# A minibinder for a Kocuria pyridoxamine 5'-phosphate oxidase domain

The surface this binder covers consists of a short helix, neighboring strands and several loops. It belongs to a Kocuria protein annotated as containing a putative pyridoxamine 5'-phosphate oxidase domain.

Target sequence: MAGMTAENPYRDLTRDEMWQLLDDEPFGRLAVQAGGFVDIFPVNFVVHGKKLWFRTAPGSKLAALTVNDQVAFEADHRDEDRLRVSSVVLQGRARRVDDAQERELAESLGLRTWVRSFKPVFVVIEPDQIHGRSFPVGPADDSEDDDQD

Starting binder, 94 residues: DYLYRLENFDFDNMDLREIFEVMMDIIEELIEENPDGAAFLAALLQELKDLEEELEEVEEAPDDDEEDREEERRMIRRELRQMRRFLIRFLRRQ

Backbone model:
Amino acid sequence: MAGMTAENPYRDLTRDEMWQLLDDEPFGRLAVQAGGFVDIFPVNFVVHGKKLWFRTAPGSKLAALTVNDQVAFEADHRDEDRLRVSSVVLQGRARRVDDAQERELAESLGLRTWVRSFKPVFVVIEPDQIHGRSFPVGPADDSEDDDQD
Amino acid sequence: DYLYRLENFDFDNMDLREIFEVMMDIIEELIEENPDGAAFLAALLQELKDLEEELEEVEEAPDDDEEDREEERRMIRRELRQMRRFLIRFLRRQ
């Protein structure tokens, strides 16, 4: 069961693996740009139709997306049994969900809310590019970081 | 001087309605003076207005647990703090 020797420590995820990771992980990090700077926000999200959906309150992230819809997104999974991490990075365009039928779809996705009284604002991310990697974590290989203390 | 006003008002101890008033006033003045930045500033102003509507719903809810109301006020204050940071960073890059 433990074939830990001779494996390539780094590999690219397949497309199916990337979407499965995104489907299994309810939490990620959204990067936005506005006003000449970049910011990162944690978001709870859901995969549907090979798009990412999240719910948010009014605020600076929505203001940023109004001016610049280009975003990056990252989610990862830590497999404690195999001591590996898989990470998916996605670039795409975010847009506010304003259409009544699309809002009804977004409501049905079961997105978690962090503030009960906020009006829900839904955002959908339409991917342009997606890539993912799997790599080991745990006992570091000390032989390549030779410190002479 | 807008940076001075943003950095020196007593954000952490002010009532939320006062914070909305100060920030909206500053943004409205900036829009009049900065046509090149108007798109971002207008978007930020609209988000402030939407967040103020959320505060009104929090304060007007008839069946509230006060602990839930305080948590929601804290979340609104956190969003306002983040919007203030965005505005300060925007002004420093002008």

Every structure here, like every gain or loss in binding, is a computed estimate rather than a measurement. Each mutant is built from the best design so far, the incumbent, and compared with it. The first incumbent is the starting binder, which the model cannot place reliably on the target.

## The binder's third and fourth helices

Applied to the starting binder, E54L and R89W are predicted to disfavor binding. Each trades a charged side chain for a hydrophobic one, on helix 3 and helix 4 respectively. Neither design has a reliable position on the target, so contacts cannot explain the result.

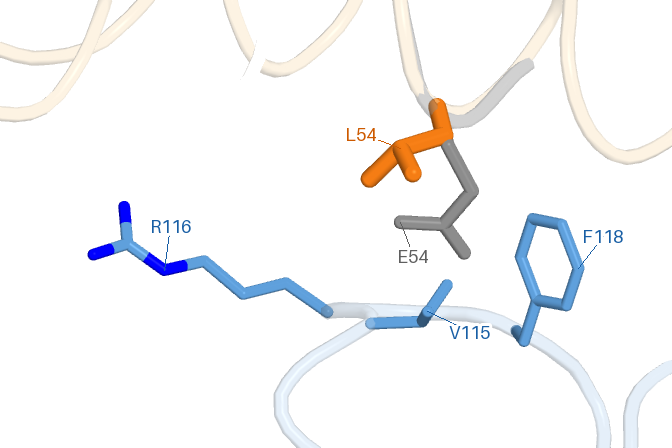
E54L near target residues Val115, Arg116 and Phe118, with the old binder laid onto the new pose; in close-ups the old side chain is gray, the new one orange and the target's residues blue. Dashes in these pictures mark polar contacts in a single prediction; the text goes by what most predictions agree on, which may be fewer bonds.

The binder is next changed by E79A and F90Q, and the modelled result is impairment. Helix 4 gives up an acid and an aromatic ring. Placement is still uncertain, leaving no interactions to compare.

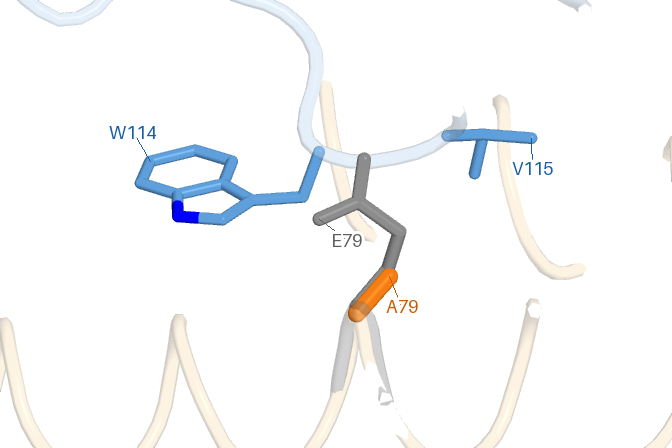
E79A near target residues Trp114 and Val115, with the old binder laid onto the new pose.

If G37Q, F40Y and E54F are engineered into the binder, the target is expected to find it a far tighter partner. A defined complex appears. The binder's loop residue Gln37 rests against the target's Gly35. On helix 3, Tyr40 lies across the target's Ala34, Gly35, Ala63, Ala64 and Val67, while Phe54 grazes the target's Arg116 and Ser117.

Small, nonpolar residues make a good bed for a ring, but position 40 was already aromatic, and no single mutation can take the credit. All three enter the incumbent.

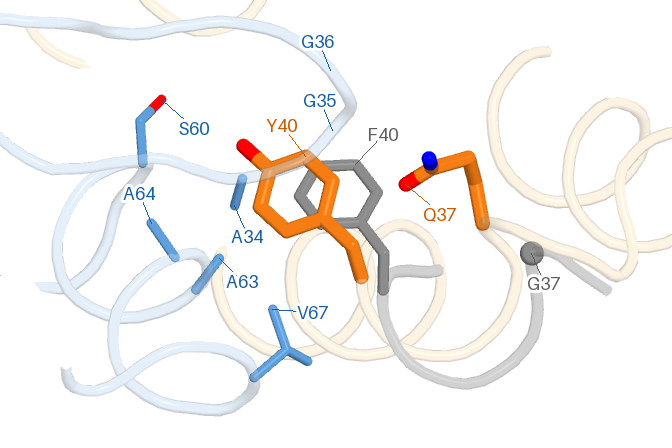
F40Y and G37Q with target residues Ala34, Gly35, Ala63, Ala64 and Val67.

Together, Y40V, L51D and D65W strongly disfavor binding in the model, and the defined placement disappears. Valine probably cannot cover the patch that Tyr40 spans. Aspartate puts a charge where Leu51 brushed the target's Pro58, while the binder's loop residue Asp65 had no lasting contact to lose.

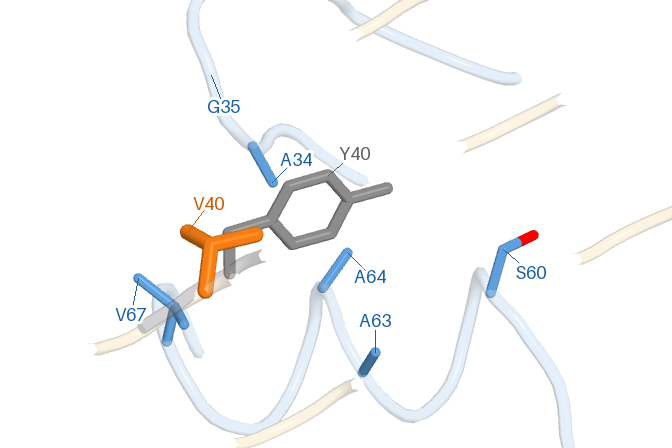
Y40V with target residues Ala34, Gly35, Ala63, Ala64 and Val67.

## Helix 4 along the target's strands and loops

With R69E and Q82R, what follows for predicted binding is impairment. Glu69 removes the like-charge pairing of the binder's Arg69 with the target's Arg116 but finds no steady partner. Arg82 leans on the target's Phe41, where Gln82 only skimmed Phe41 and Ser60, and the binder's Leu44 gains contact with the target's Ser60. These changes look helpful, so the contacts do not explain the loss.

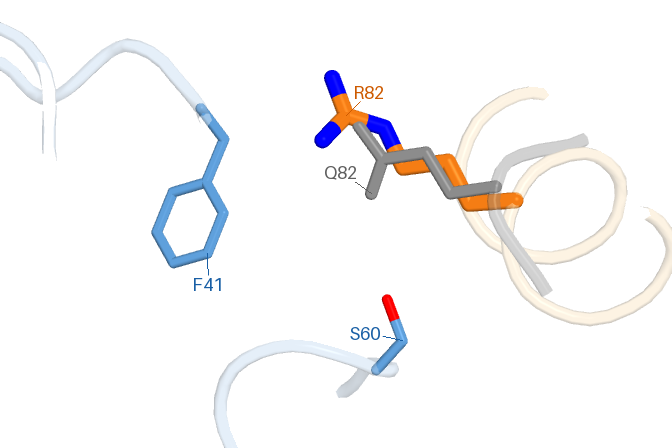
Q82R with target residues Phe41 and Ser60.

Given F90Y and R93I, the binder is expected to be a far looser partner, and its position becomes uncertain. In the incumbent, Phe90 lightly touches the target's Gly35 and Phe37. Arg93 lies against that same Phe37 and hydrogen-bonds to the target's Gly36 backbone. Isoleucine's side chain cannot make this bond, a plausible cost, although the added hydroxyl at 90 may also matter.

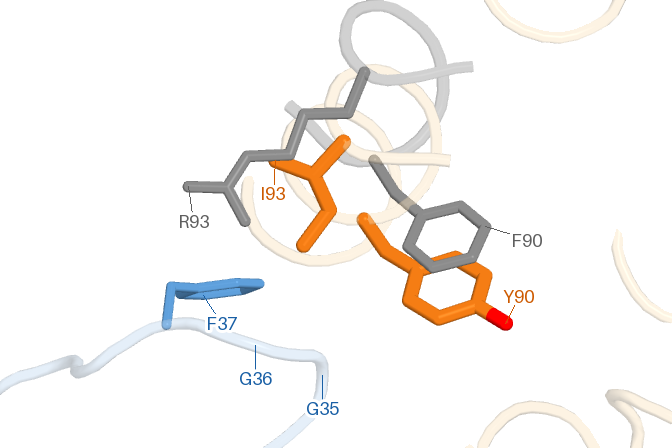
R93I and F90Y with target residues Gly35, Gly36 and Phe37.

Applied to the incumbent, E79R, R89K and F90Y strongly disfavor computed binding, leaving no dependable complex. The binder's Glu79 had a salt bridge with the target's Lys61, which arginine would be expected to repel. Its Arg89 lay against the target's Phe37 and paired with Asp39; lysine keeps the charge but lacks the flat guanidinium group. Tyr90 also recurs, so the cause cannot be isolated.

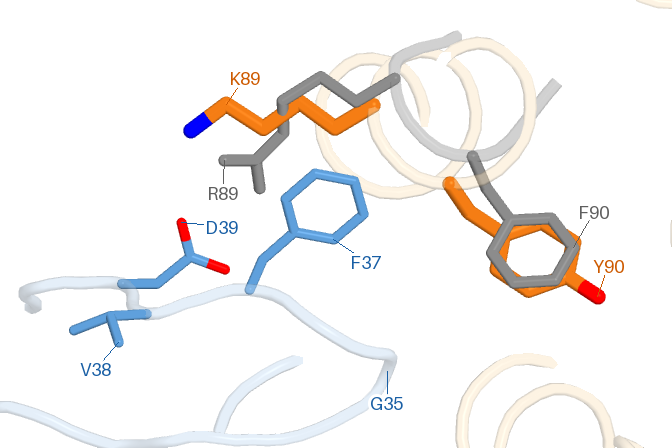
R89K and F90Y near target residues Gly35, Phe37 and Asp39, with the mutant laid onto the earlier design's pose.

The binder is changed by R69M and E79M, and severe impairment is predicted, again without reliable placement. Methionine at 69 removes a positive charge near the target's Arg116, but methionine at 79 cannot form the salt bridge to the target's Lys61. Both mutants of this complex that give up Glu79 fare badly, suggesting that the charge pair matters.

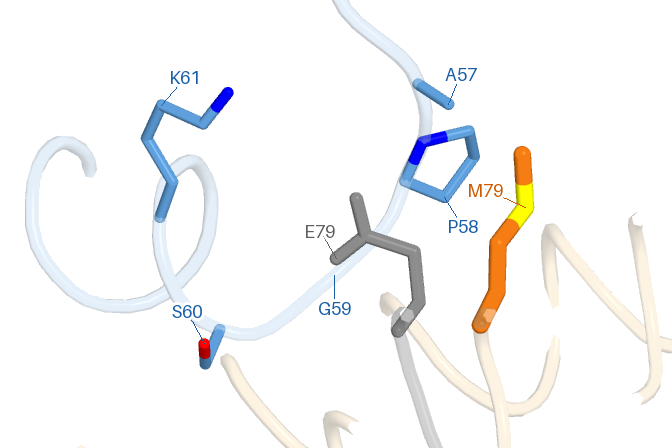
E79M with target residues Ala57 through Lys61.

## Around the target's Pro58 and short helix

If D50M and D65E are introduced, the target is predicted to find the binder a tighter partner. On helix 3, Met50 sits against the target's Pro58, as Asp50 did, and a nonpolar chain may suit the proline ring better than a carboxylate. The binder's Glu65, like the aspartate before it, makes no steady contact. Both mutations are carried forward.

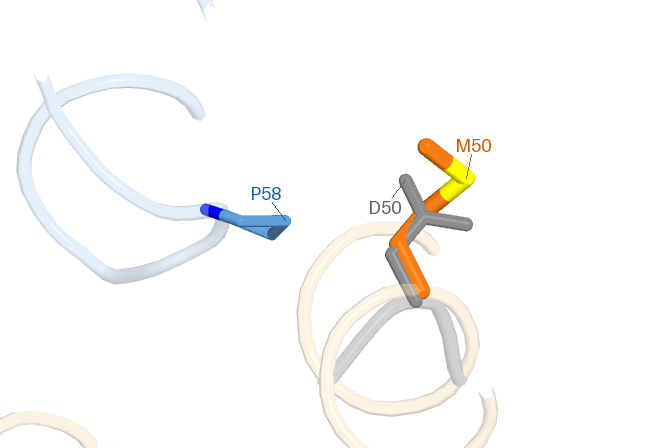
D50M with target residue Pro58.

The pair M83R and R93T strongly disfavors binding in the model, which can no longer position the binder. On helix 4, Met83 lay against the target's Gly59, and arginine would bring a positive charge toward the target's nearby Lys61. Thr93 is probably too short to reproduce Arg93's hold on the target's Gly36 and Phe37.

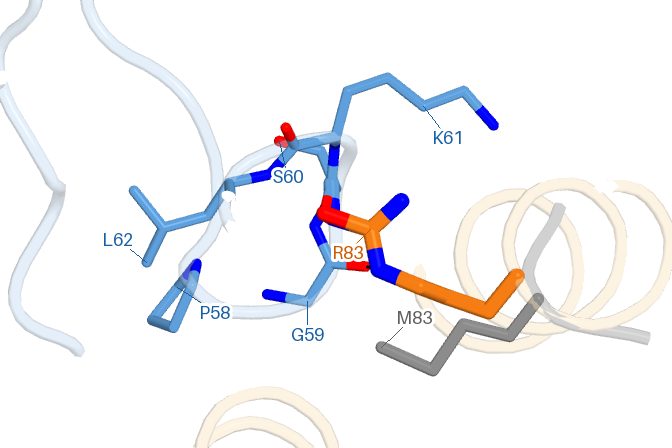
M83R with target residues Pro58 through Leu62.

From Q37R, Y40E and R93S, severe impairment is computed to follow, with no settled complex. The binder's Gln37, which met the target's Gly35, becomes longer and charged. Glu40 offers a carboxylate to the nonpolar patch that held tyrosine, and Ser93 again shortens the side chain that reached the target's Gly36. Any of these could contribute.

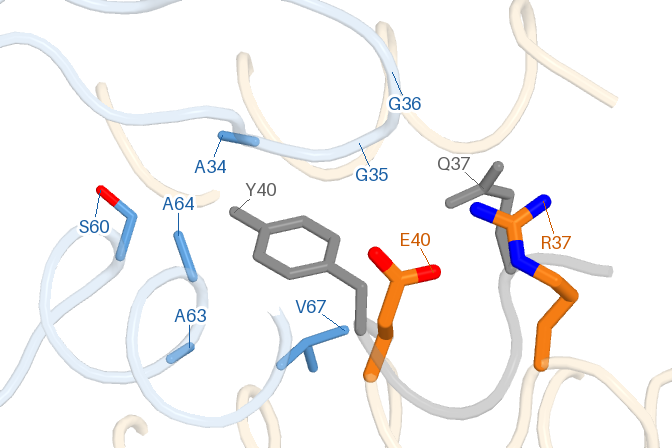
Y40E and Q37R with target residues Ala34, Gly35, Gly36, Ala63, Ala64 and Val67.

Engineering in M75T and Q82D gives the target what is expected to be a tighter partner. On helix 4, Thr75 only skims the target's Ala57, which Met75 pressed against, and the binder's Phe54 now reaches that alanine. The smaller residue may be making room for the ring.

Asp82 keeps the contact Gln82 makes with the target's Phe41 in this incumbent. An acid may suit the neighborhood of the target's Lys61, consistent with the poorer Arg82 mutant, though no salt bridge appears. Both mutations are kept.

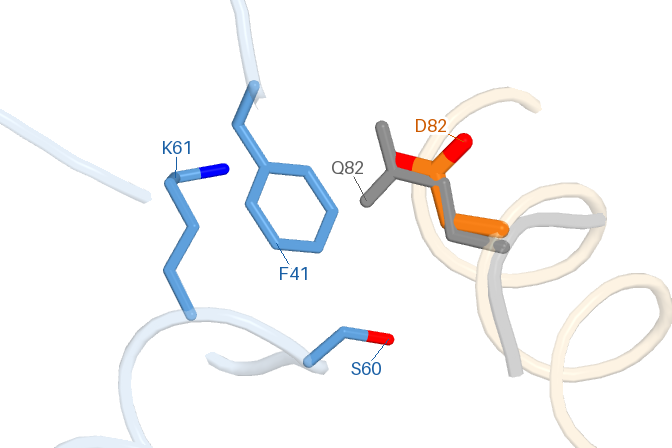
Q82D with target residues Phe41, Ser60 and Lys61.

Applied to this incumbent, N34I and E47M are predicted to disfavor binding. The binder's loop position 34 has no steady contact either way. On helix 3, Met47 keeps Glu47's packing against the target's Pro58, Gly59, Leu62 and Ala63 but loses its hydrogen bond to the Gly59 backbone.

The binder's Leu44 and Phe86 gain the target's Ser60, and its Glu79 gains Ala57, while its Phe54, Glu57 and Asp82 lose the target's Ala57, Phe118 and Phe41 respectively. The polar tip at 47 may help hold the interface in register.

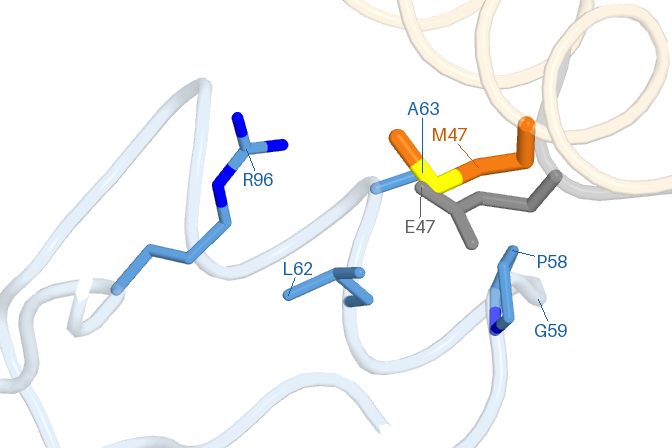
E47M with target residues Pro58, Gly59, Leu62, Ala63 and Arg96.

## The target's Trp114 loop and the surface beside it

The binder is changed by E47M and E72R, with impairment as the modelled consequence. Met47 again lacks the bond to the target's Gly59. On helix 4, Glu72 hydrogen-bonded to the target's Thr113 and lay against Trp114; Arg72 instead meets Val115 and Ser117, bonding to the serine. The previous mutant's gains recur, but the binder's Gln37, Phe54 and Glu57 lose contacts. The new bond apparently does not compensate.

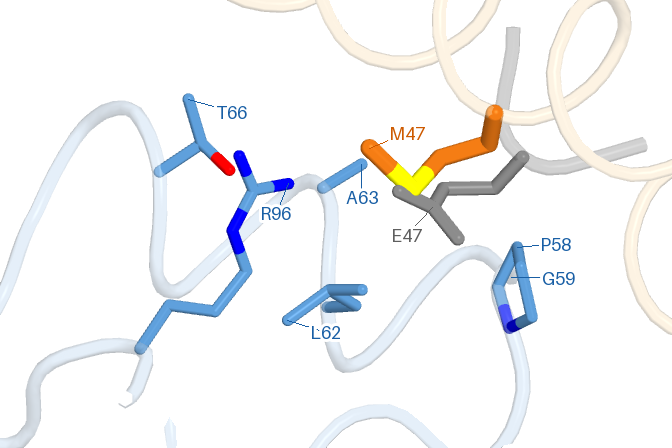
E47M with target residues Pro58, Gly59, Leu62, Ala63, Thr66 and Arg96.

If L44F and E72R are engineered in, the binder is predicted to be a far looser partner, with no reliable placement. Leu44 on helix 3 fits against the target's Ala63, where a rigid ring may be too bulky. Since Arg72 was compatible with a defined complex in the previous mutant, Phe44 is the likelier reason this one lacks it.

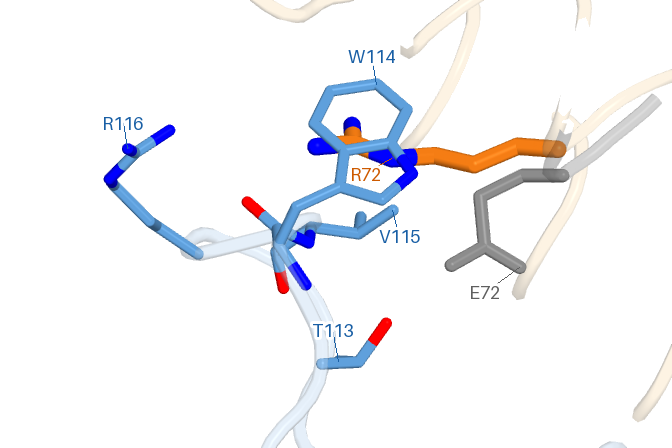
E72R near target residues Thr113 through Arg116, with the mutant laid onto the earlier design's pose.

In combination, E65F and M83I favor binding in the model. By now the binder's loop residue Glu65 lies against the target's Trp114, and Phe65 keeps that contact with an aromatic surface that plausibly suits the indole better. Ile83 gives up Met83's contact with the target's Gly59 and just brushes Ser60. Their separate effects are unknown, and both join the incumbent.

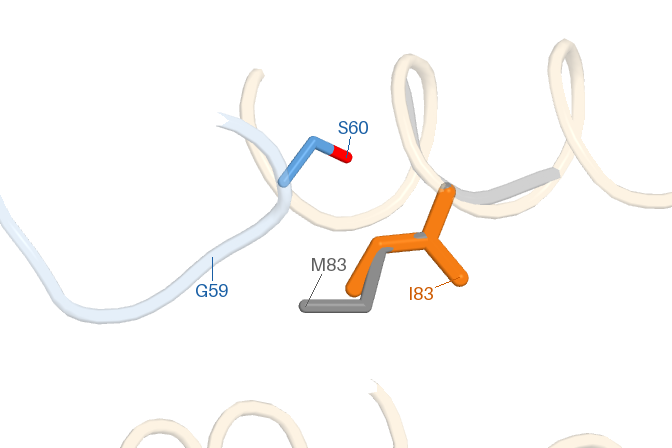
M83I with target residues Gly59 and Ser60.

After F65S and F86N, the computed effect is impairment. Ser65 loses the contact with the target's Trp114. On helix 4, Phe86 lay against the target's Gly35 and Phe37, whereas Asn86 merely grazes Asp39 and Ser60. The binder's Asp64 gains a salt bridge to the target's Arg116, but its Gln37 leaves Gly35 and its Tyr40 leaves Ala63 and Ala64. The lost nonpolar packing seems to outweigh the new charge pair.

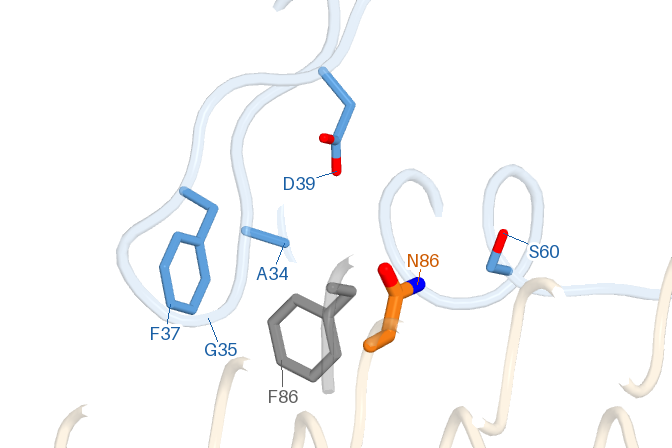
F86N with target residues Gly35, Phe37, Asp39 and Ser60.

If E47M and E72R are engineered into the present incumbent, the target is expected to find it a looser partner. Here Glu47 also forms a salt bridge with the target's Arg96, so methionine forfeits both that and the Gly59 bond. Glu72 lies against and hydrogen-bonds to the target's Trp114, whereas Arg72 only skims Ser117.

The binder shifts. Its Tyr40 and Leu44 engage the target's Ser60, and its Glu79 meets Ala57. However, its Glu57 loses a hydrogen bond to the target's Ser117, its Asp68 leaves Trp114, and its Glu79 parts from Lys61. The two original glutamates appear to help anchor the arrangement.

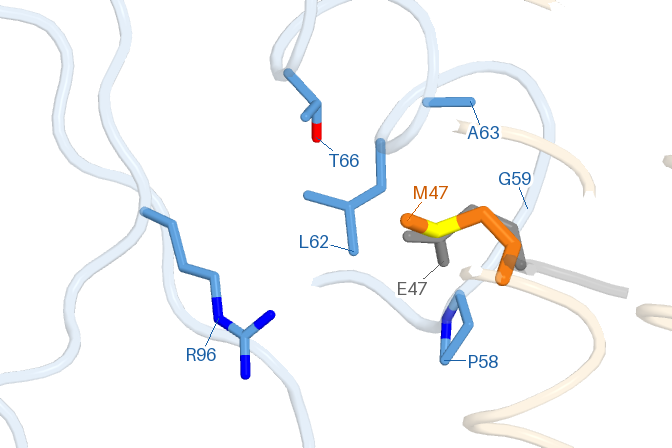
E47M with target residues Pro58, Gly59, Leu62, Ala63, Thr66 and Arg96.

## What the target wants from a binder

The best design overall carries G37Q, F40Y, D50M, E54F, D65F (by way of glutamate), M75T, Q82D and M83I. It has a confidently modelled interface and is predicted to bind far better than the start.

Final sequence: DYLYRLENFDFDNMDLREIFEVMMDIIEELIEENPDQAAYLAALLQELKMLEEFLEEVEEAPDDFEEDREEERRTIRRELRDIRRFLIRFLRRQ

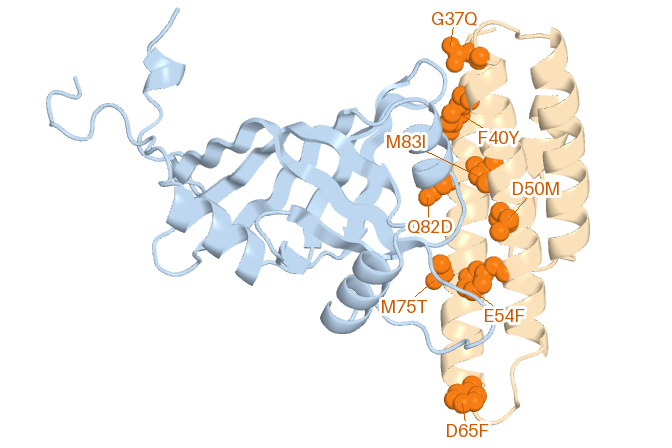
The final complex, with the target pale blue, the binder pale orange and side chains that differ from the start as orange spheres.

Because mutations always came in groups, preferences at single positions are inferences. On binder helix 3, the predictions favor tyrosine at 40 over the target's alanine-rich patch, leucine at 44 against Ala63, nonpolar residues at 50 and 51 beside Pro58, and phenylalanine at 54 against Ala57 and Phe118.

They also favor covering the target's exposed rings. Its Phe37 takes the binder's Phe86, Arg89, Phe90 and Arg93, and its Trp114 takes the binder's Phe65, Glu72 and their neighbors.

Polar groups are favored where they have a partner: the binder's Glu47 with the target's Gly59 backbone and Arg96, Glu72 with Trp114, Glu79 with Lys61, and Arg93 with the Gly36 backbone. The predictions argue against neutralizing or reversing those charges, replacing the binder's rings at 40, 65 and 86 with smaller side chains, enlarging 44, or putting arginine at 82 or 83.